# A nanobody against endo-1,4-beta-xylanase A

The target is endo-1,4-beta-xylanase A from Peptoniphilus ivorii, possibly a single domain of it.

Target sequence: MKQIRRKIAAALAVLMLLPSAVYAKNFSDIGGHWSAPYVRTLSDMGIVSGYGDGSFRPNGTVSKAEFFAMVNRAAGLRRTYTVTFSDVAPGSWYYREVAKGVKAGYLTPTTGRLHPNQPISRQEAMRILAYMYNMTASPGSLSRFSDANFIAPAARPGVAALVDAGVVSGYGDGRFVPGGSITRGEVAKVFQVLIANYNKPLARTVLDSKIPFGPRDLYE

Starting nanobody, numbered sequentially along the chain: QVQLVESGGGLVQAGGSLKVSCAASGRTLSDDSVAWFRQAPGKEREFVSGIDYKGDTYYADSVKGRFTISRDNTKNTVSLQMDSLKPEDTAVYYCAAGGFFGFFPERPEDFDYWGQGTQVTVSS

Computed backbone of the complex, before any changes:
């Protein structure tokens, strides 16, 4: 806890992530898709640009490694910590992204498997985002979901916070589906809504603050 | 230690062609996201082209249709074929690796490794 006084300077660096103009893109594959308003808003702000063929691929699933890269770049993370996961090799494209996640504290370093190429679950994605924005809540609101029992204990405070803030909702059938794979369209929505709360720099300062470890039970 | 070394720059007349190449040591480019950036005098470094770990290619609008990025896994190189060159293509061209394509705009600060650059000059 030696460098708490430097958190404000790091948060200011994060707040300046978008100085360069990036023109908005018209994506070929979002017309009629429910995520289109969110993707267009992010594109107009210069935050997303999609794939080189002009697509966004809103129904594509997101791997753990890809999600870490998305979170790390959105938060402007640069600092790293030791990576000990048995399935994360130093030569992999995601090695430094995992190292940033460990440094930020949303990944707990173990000698076990991370499964970086598996699709990230909705609950794990939301736990990480709630952690990164320093959002937590009593899990009582989760009782509205018929499958609340399947939300992992470590994810419940973060999922509850995002639900209470209107960042995420369940499905029309009353389920949350905590083990379901998150899509690129869902990530775009969550980022757009969280950016609307961008005036909470303390949450980003805390996440920039060298917290080395997070809950272990979601990553094994 | 990772090193990226650009080559193939030079002077060419407008309408001509040039090929720049990036060779790597200490890192395998076939498993990486690699980009070309360029910087003209007095301007910020800007994205030109990229190829991700899956083989998807990316082009800035100003070069689309004129430039072609490719990867040679046997030589551990990434190359940029630049056709129909214009004076505004004059810049130092940098190779960068360790990025992430397909979601956020391609920004210089998001790439982990950089070469020293190679000068491309297009005379009118």
């Amino acid at each position: 806890m030696k460098q708490i006084r430097r958190k404000i300077a790091a948060a200011l660096a994060v707040l300046m992530l978008l100085p360069s103009a990036v023109y908005a893109k018209n994506f070929s594959d979002i017309g009629g898709h429910w995520s289109a308003p969110y993707v267009r808003t992010l594109s107009d702000m210069g935050i997303v640009s999609g794939y080189g063929d002009g697509s966004f691929r809103p129904n594509g699933t997101v791997s753990k490694a890809e999600f870490f890269a998305m979170v790390n770049r959105a938060a402007g993370l640069r600092r790293t910590y030791t990576v000990t996961f048995s399935d994360v090799a130093p030569g992999s494209w995601y090695y430094r992204e995992v190292a940033k996640g460990v440094k930020a504290g949303y990944l707990t370093p173990t000698t076990g498997r991370l499964h970086p190429n598996q699709p990230i679950s909705r609950q794990e994605a939301m736990r990480i985002l709630a952690y990164m924005y320093n959002m937590t809540a009593s899990p009582g609101s989760l009782s509205r979901f018929s499958d609340a029992n399947f939300i992992a204990p470590a994810a419940r405070p973060g999922v509850a916070a995002l639900v209470d803030a209107g960042v995420v909702s369940g499905y029309g059938d009353g389920r949350f589906v905590p083990g379901g794979s998150i899509t690129r369209g869902e990530v775009a929505k969550v980022f757009q809504v969280l950016i609307a709360n961008y005036n909470k720099p303390l949450a980003r300062t805390v996440l920039d603050s060298k917290i080395p470890f997070g809950p272990r039970d979601l990553y094994e | 230690q990772v090193q990226l070394v650009e080559s193939g720059g030079g002077l060419v007349q407008a309408g001509g062609s040039l090929k720049v190449s990036c060779a790597a040591s200490g890192r395998t480019l076939s498993d990486d996201s690699v980009a070309w950036f360029r910087q003209a005098p007095g301007k910020e470094r800007e994205f030109v082209s990229g190829i991700d770990y899956k083989g998807d290619t990316y082009y800035a609008d100003s070069v689309k249709g004129r430039f072609t990025i490719s990867r040679d896994n046997t030589k551990n190189t990434v190359s940029l074929q630049m056709d129909s060159l214009k004076p505004e293509d004059t810049a130092v061209y940098y190779c960068a690796a360790g990025g992430f394509f397909g979601f956020f705009p391609e920004r210089p600060e998001d790439f982990d490794y950089w070469g020293q650059g190679t000068q491309v000059t297009v005379s009118s």

Every structure and binding outcome here is computed, and none is measured.

## Design 1

Q: What happens when the starting nanobody takes Y53K in CDR2, with F104L and R107L in CDR3?

A: It is predicted to bind far worse. Originally, Y53 hydrogen-bonds to the target's E66 and rests against W93, while F104 lies against target residues I47, M70, R73, A74 and F191. R107 has no lasting contact. Losing two aromatic rings may be costly, but the variant cannot be placed reliably, and no single change can be blamed.

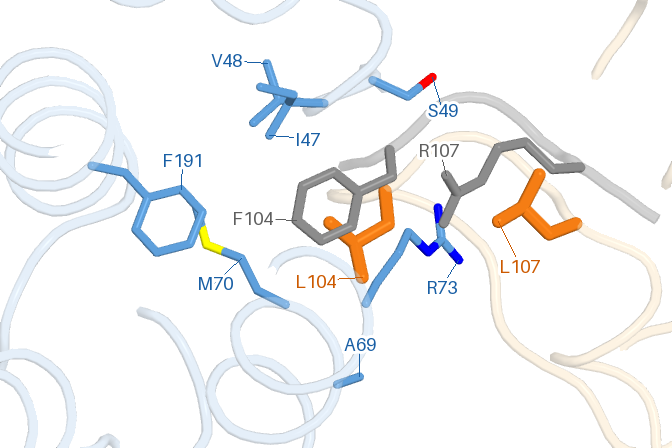
F104L and R107L near target I47, M70, R73 and F191, with old side chains gray, new ones orange and target residues blue. Throughout, dashed lines are the polar contacts of just the one model drawn; some don't hold up in repeat predictions, and the text doesn't count them.

## Design 2

Q: How does the starting nanobody respond to D112Y in CDR3?

A: The modelled interaction is about as strong as before. Aspartate packs against the target's R96 and forms a salt bridge with it, whereas tyrosine only packs. The broad ring may make up for the lost charge pair. The change is not kept.

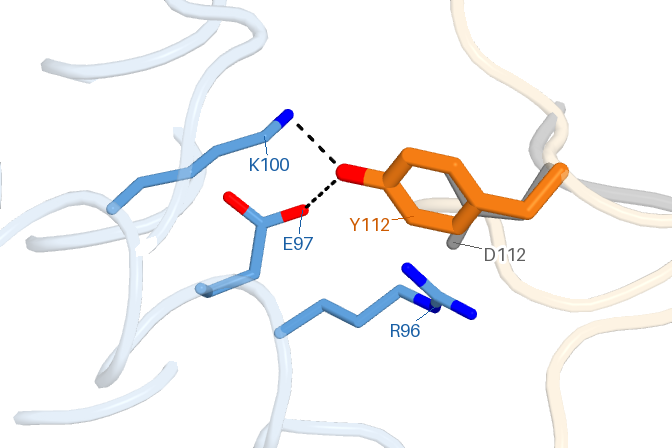
D112Y with target R96, E97 and K100.

## Design 3

Q: What do Y53N, G102Y and D110Y do together?

A: They are predicted to destabilize the complex greatly. In the running best, the backbone of G102 in CDR3 hydrogen-bonds to the target's R184, and D110 leans on the target's R73. A tyrosine could crowd the space around glycine, and asparagine cannot cover target W93 as Y53 does. With no dependable pose, these remain guesses.

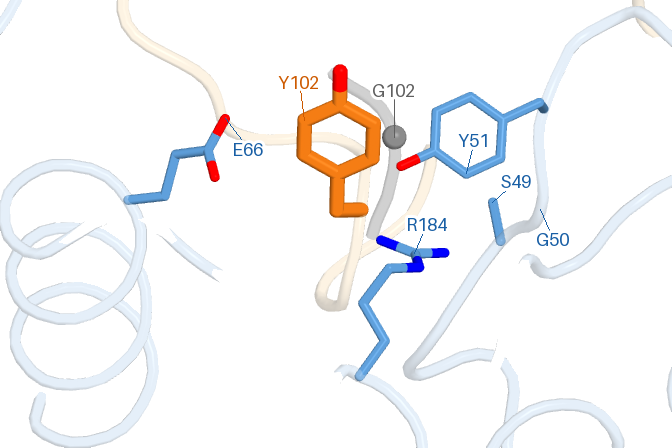
G102Y with target S49, Y51, E66 and R184.

## Design 4

Q: Where does Y58V, in CDR2, leave the nanobody?

A: It is inferior by the score. Y58 lies against Y51 and G52 in a target loop. The variant's position is uncertain, but a short, branched valine probably cannot span the surface that the flat ring covers.

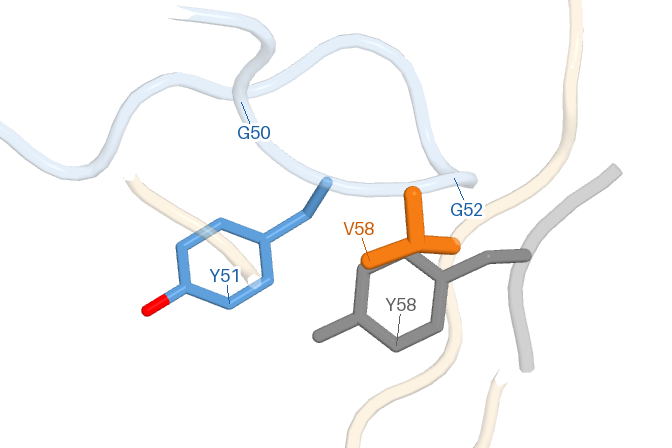
Y58V with target G50, Y51 and G52.

## Design 5

Q: How do the CDR3 changes F100L, F101Y and D110N fare?

A: The modelled interaction gets weaker. F100 originally touches the target's E66, A69, M70, R73 and W93, and leucine offers less surface. D110N removes a negative charge beside target R73, while F101 has no regular partner. No trustworthy pose emerges, and the three effects cannot be separated.

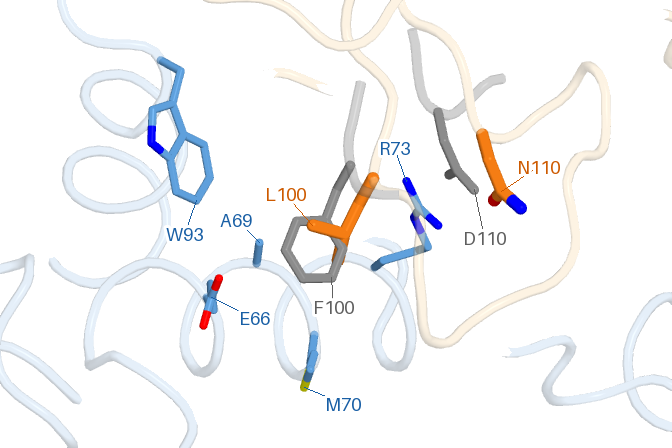
F100L and D110N with target E66, M70, R73 and W93.

## Design 6

Q: And what about F101L alone?

A: This design is predicted to bind worse. F101 makes no consistent contact with the target, and the leucine variant has no settled pose, so contacts do not explain the result. The ring might help shape CDR3. The starting nanobody remains the running best.

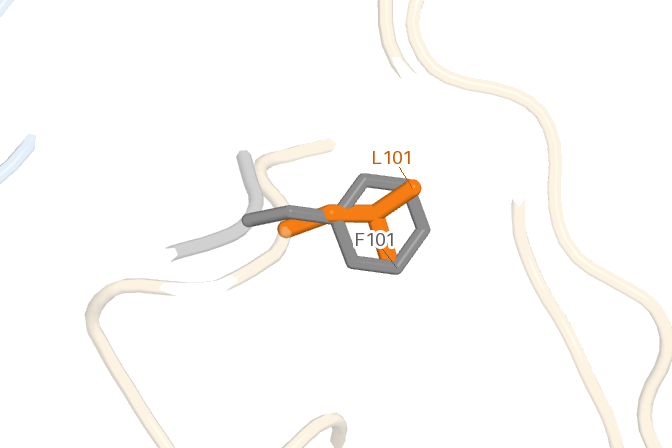
F101L laid onto the earlier design's pose, with no target residue near enough to draw.

## Design 7

Q: What comes of D52S in CDR2, combined with P105V and E106P in CDR3?

A: The combination is predicted to stabilize the complex. Like proline, V105 packs against the target's I47 and V48, but it adds backbone hydrogen bonds with I47 and R73. Proline lacks a backbone NH, so valine plausibly lets the two chains pair more fully. Position 106 goes from grazing target S49 to grazing R73, and position 52 has no stable contact either way.

Nearby, the binder's R107 now meets target R73, and F103 reaches target A188 but leaves F191. The binder's F100 loses its packing against R73, and Y58 shifts from target G52 to G50. The credit belongs to the set, and all three changes enter the running best.

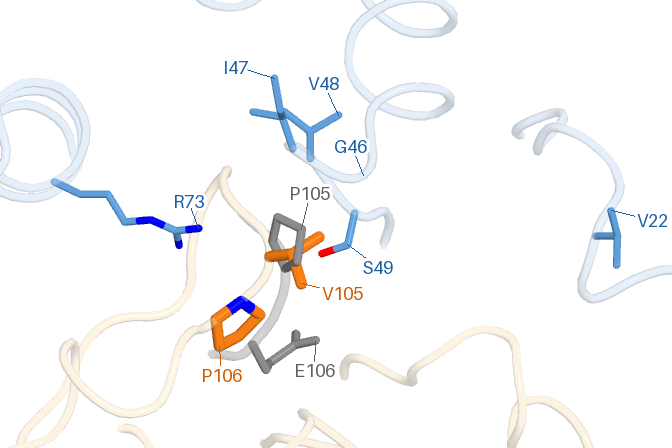
P105V and E106P with target I47, V48, S49 and R73.

## Design 8

Q: What does Y53H do to this running best?

A: Predicted binding is essentially unchanged. Histidine still rests on the target's W93 and now hydrogen-bonds to it, in place of tyrosine's bond to E66. The binder's F103 also regains target F191. A polar aromatic ring seems sufficient here, even without the E66 bond. Y53 stays.

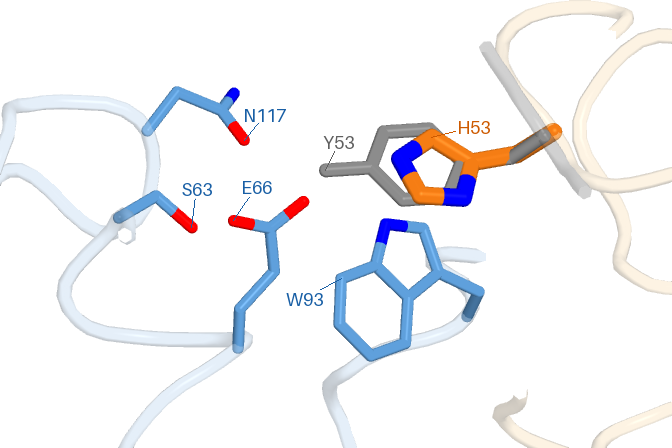
Y53H with target S63, E66 and W93.

## Design 9

Q: What is the effect of V105G?

A: The modelled interaction gets weaker. Glycine keeps the backbone hydrogen bonds to the target's I47 and R73 but loses the packing against I47 and V48. Renewed contact between binder F103 and target F191 does not make up for it. Valine's nonpolar side chain therefore appears to matter, and glycine may also loosen the loop. V105 stays.

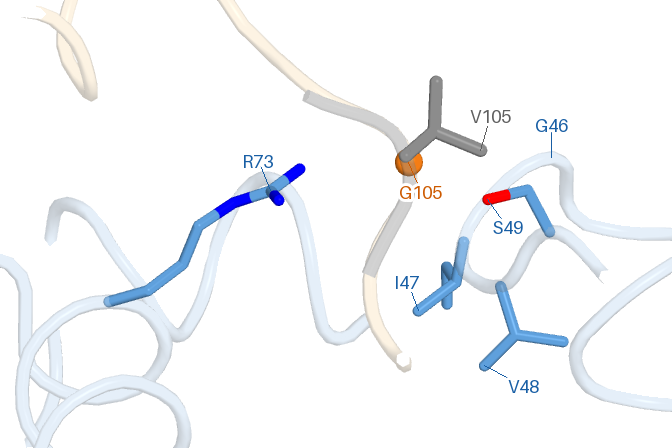
V105G with target I47, V48, S49 and R73.

## Design 10

Q: How does the running best take Y53K, R107P and D110Y?

A: The result is far inferior by the score, and no convincing pose is found. Beforehand, the binder's D110 forms a salt bridge with target R73, and R107 packs against that arginine despite their like charges. The changes remove this charge clash, but also the salt bridge and the ring at 53, while proline restricts the backbone. Any of these losses could contribute, and none of the changes is kept.

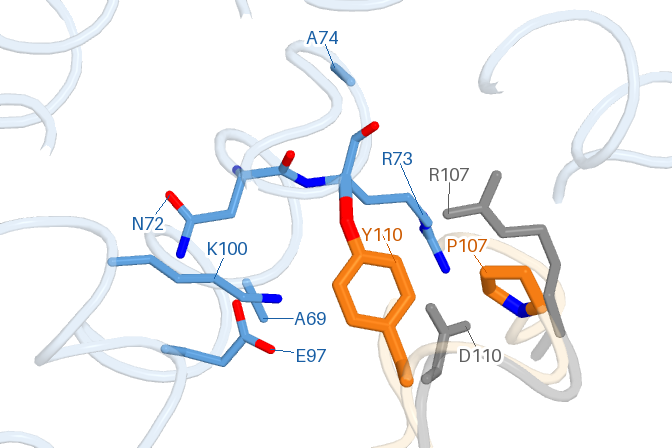
D110Y and R107P with target N72, R73, E97 and K100.

## Design 11

Q: What follows from T57I in CDR2?

A: The design is about level by the score. Both residues hydrogen-bond to the target's G52 from backbone to backbone, which may explain why the side chain matters little. Binder F103 again picks up target F191 without a clear benefit. T57 stays.

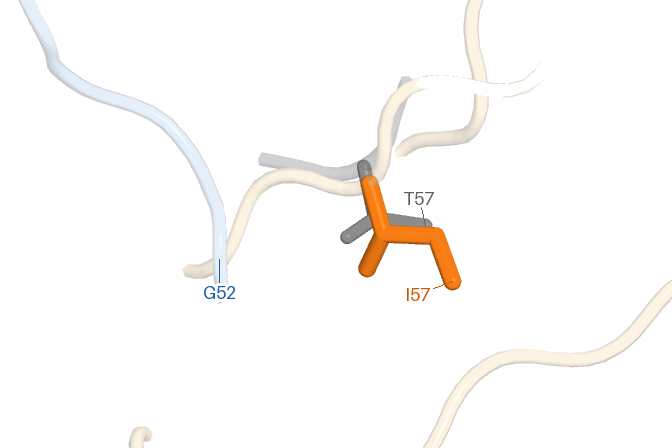
T57I beside target G52.

## Design 12

Q: What does D112Y do now, alongside S52, V105 and P106?

A: It is predicted to bind better. A salt bridge with the target's R96 gives way to tyrosine packing against it, and an aromatic face suits arginine's flat, charged end. The same change is neutral in design 2, so its value seems to depend on the surrounding residues, though the contacts do not show why. Y112 joins the running best.

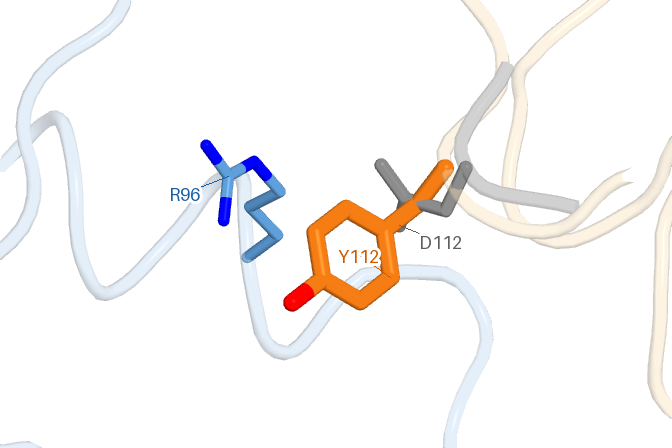
D112Y beside target R96.

## Design 13

Q: How do F103W, F104L and R107S turn out in CDR3?

A: The modelled interaction gets much weaker. In the running best, F103 sits among the target's V48, F56, M70, V187, A188 and F191, and F104 covers I47, V48, M70, R73 and F191. Tryptophan may be too large for this mostly hydrophobic patch and leucine too small, while serine is probably too short to reach target R73. The variant has no reliable placement, so the cause stays open and the changes are dropped.

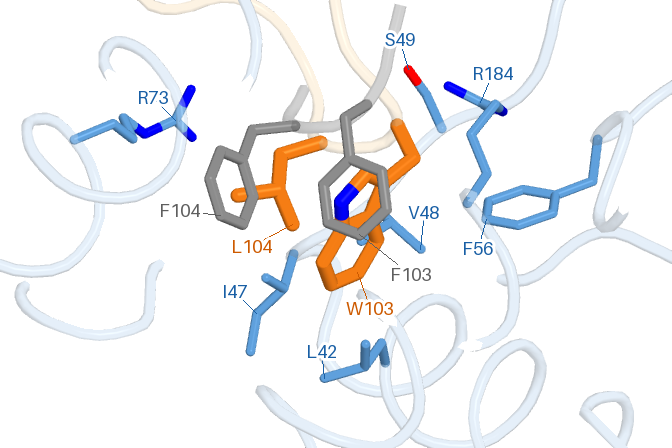
F103W and F104L laid onto the earlier design's pose, with target I47, V48, F56 and R73.

## Design 14

Q: What happens with G99L, near the start of CDR3?

A: This design is superior by the score. Glycine only brushes the target's W93, whereas leucine packs against E97 on a target helix, probably filling empty space. Even a glutamate has a carbon stem for a nonpolar neighbor to rest on. A like-charge encounter between binder K64 and target K25 also disappears, which may help. L99 is carried forward.

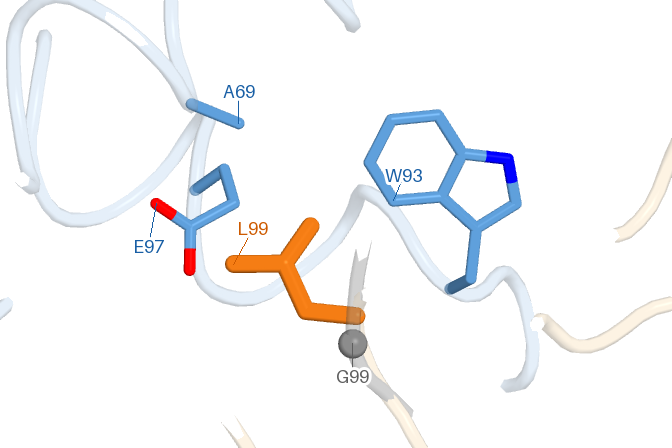
G99L with target A69, W93 and E97.

## Design 15

Q: What do G98T, D110E and Y112F do to the running best?

A: Together they are predicted to destabilize the complex markedly. E110 preserves the packing and salt bridge with target R73. However, F112 hardly reaches target R96, T98 loses glycine's faint touch on target W93, and L99 comes away from target E97. These conservative-looking changes seem to disturb the fit along the R96 and E97 helix, though none is tested alone. All are dropped.

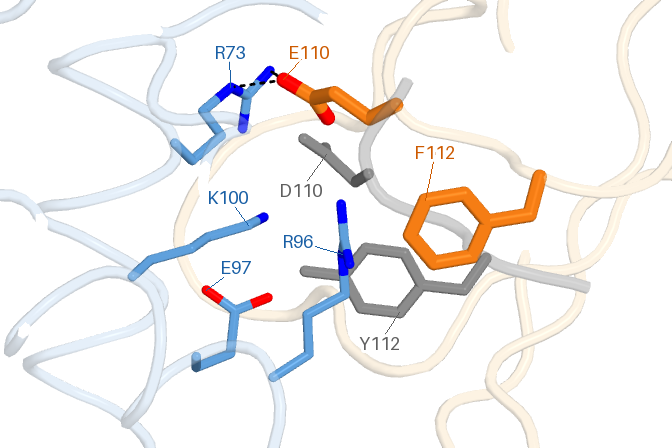
D110E and Y112F with target R73, R96, E97 and K100.

## Design 16

Q: How does F103M compare with the running best?

A: It is predicted to bind far worse. Methionine retains the backbone bond to the target's S49 and contact with F56, M70, V187 and A188, trading V48 for R184. With so much preserved, the size of the loss suggests that shape matters: a rigid, flat ring may fill this site better than a flexible chain. F103 stays.

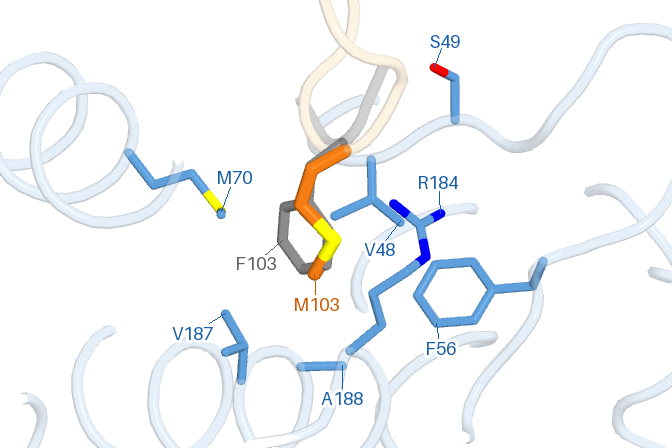
F103M with target V48, F56, M70, R184 and V187.

## The overall best

Design 14 is the overall best, carrying D52S, G99L, P105V, E106P and D112Y. It has a confidently modelled interface and is predicted to bind far better than the starting nanobody.

Final sequence: QVQLVESGGGLVQAGGSLKVSCAASGRTLSDDSVAWFRQAPGKEREFVSGISYKGDTYYADSVKGRFTISRDNTKNTVSLQMDSLKPEDTAVYYCAAGLFFGFFVPRPEDFYYWGQGTQVTVSS

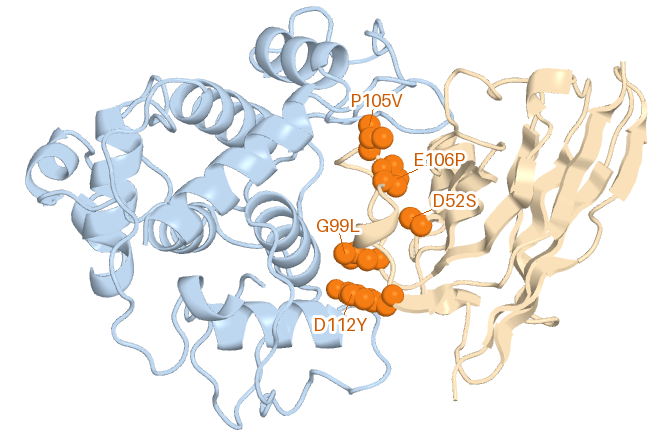
The final complex, with the target pale blue, the binder pale orange and side chains that differ from the start as orange spheres.

## What this target wants

The predictions favor a hydrophobic CDR3 core. Binder F103 and F104 cover the target's I47, V48, F56, M70, V187, A188 and F191. Position 105 does best with valine, which offers both nonpolar packing and a backbone NH for pairing with the target loop.

Around that core, the favored binder has leucine at 99 against target E97, tyrosine at 112 against R96, and aspartate at 110 paired with R73. In CDR2, it has tyrosine or histidine at 53 against target W93, and tyrosine at 58 on the G50 and Y51 loop. Position 57 binds through its backbone and accepts threonine or isoleucine.

The predictions argue against methionine at 103, glycine at 105, valine at 58 and leucine at 101, even though F101 has no steady target contact. Replacing F104 or D110 is disfavored only in combination with other changes, so those warnings are less certain.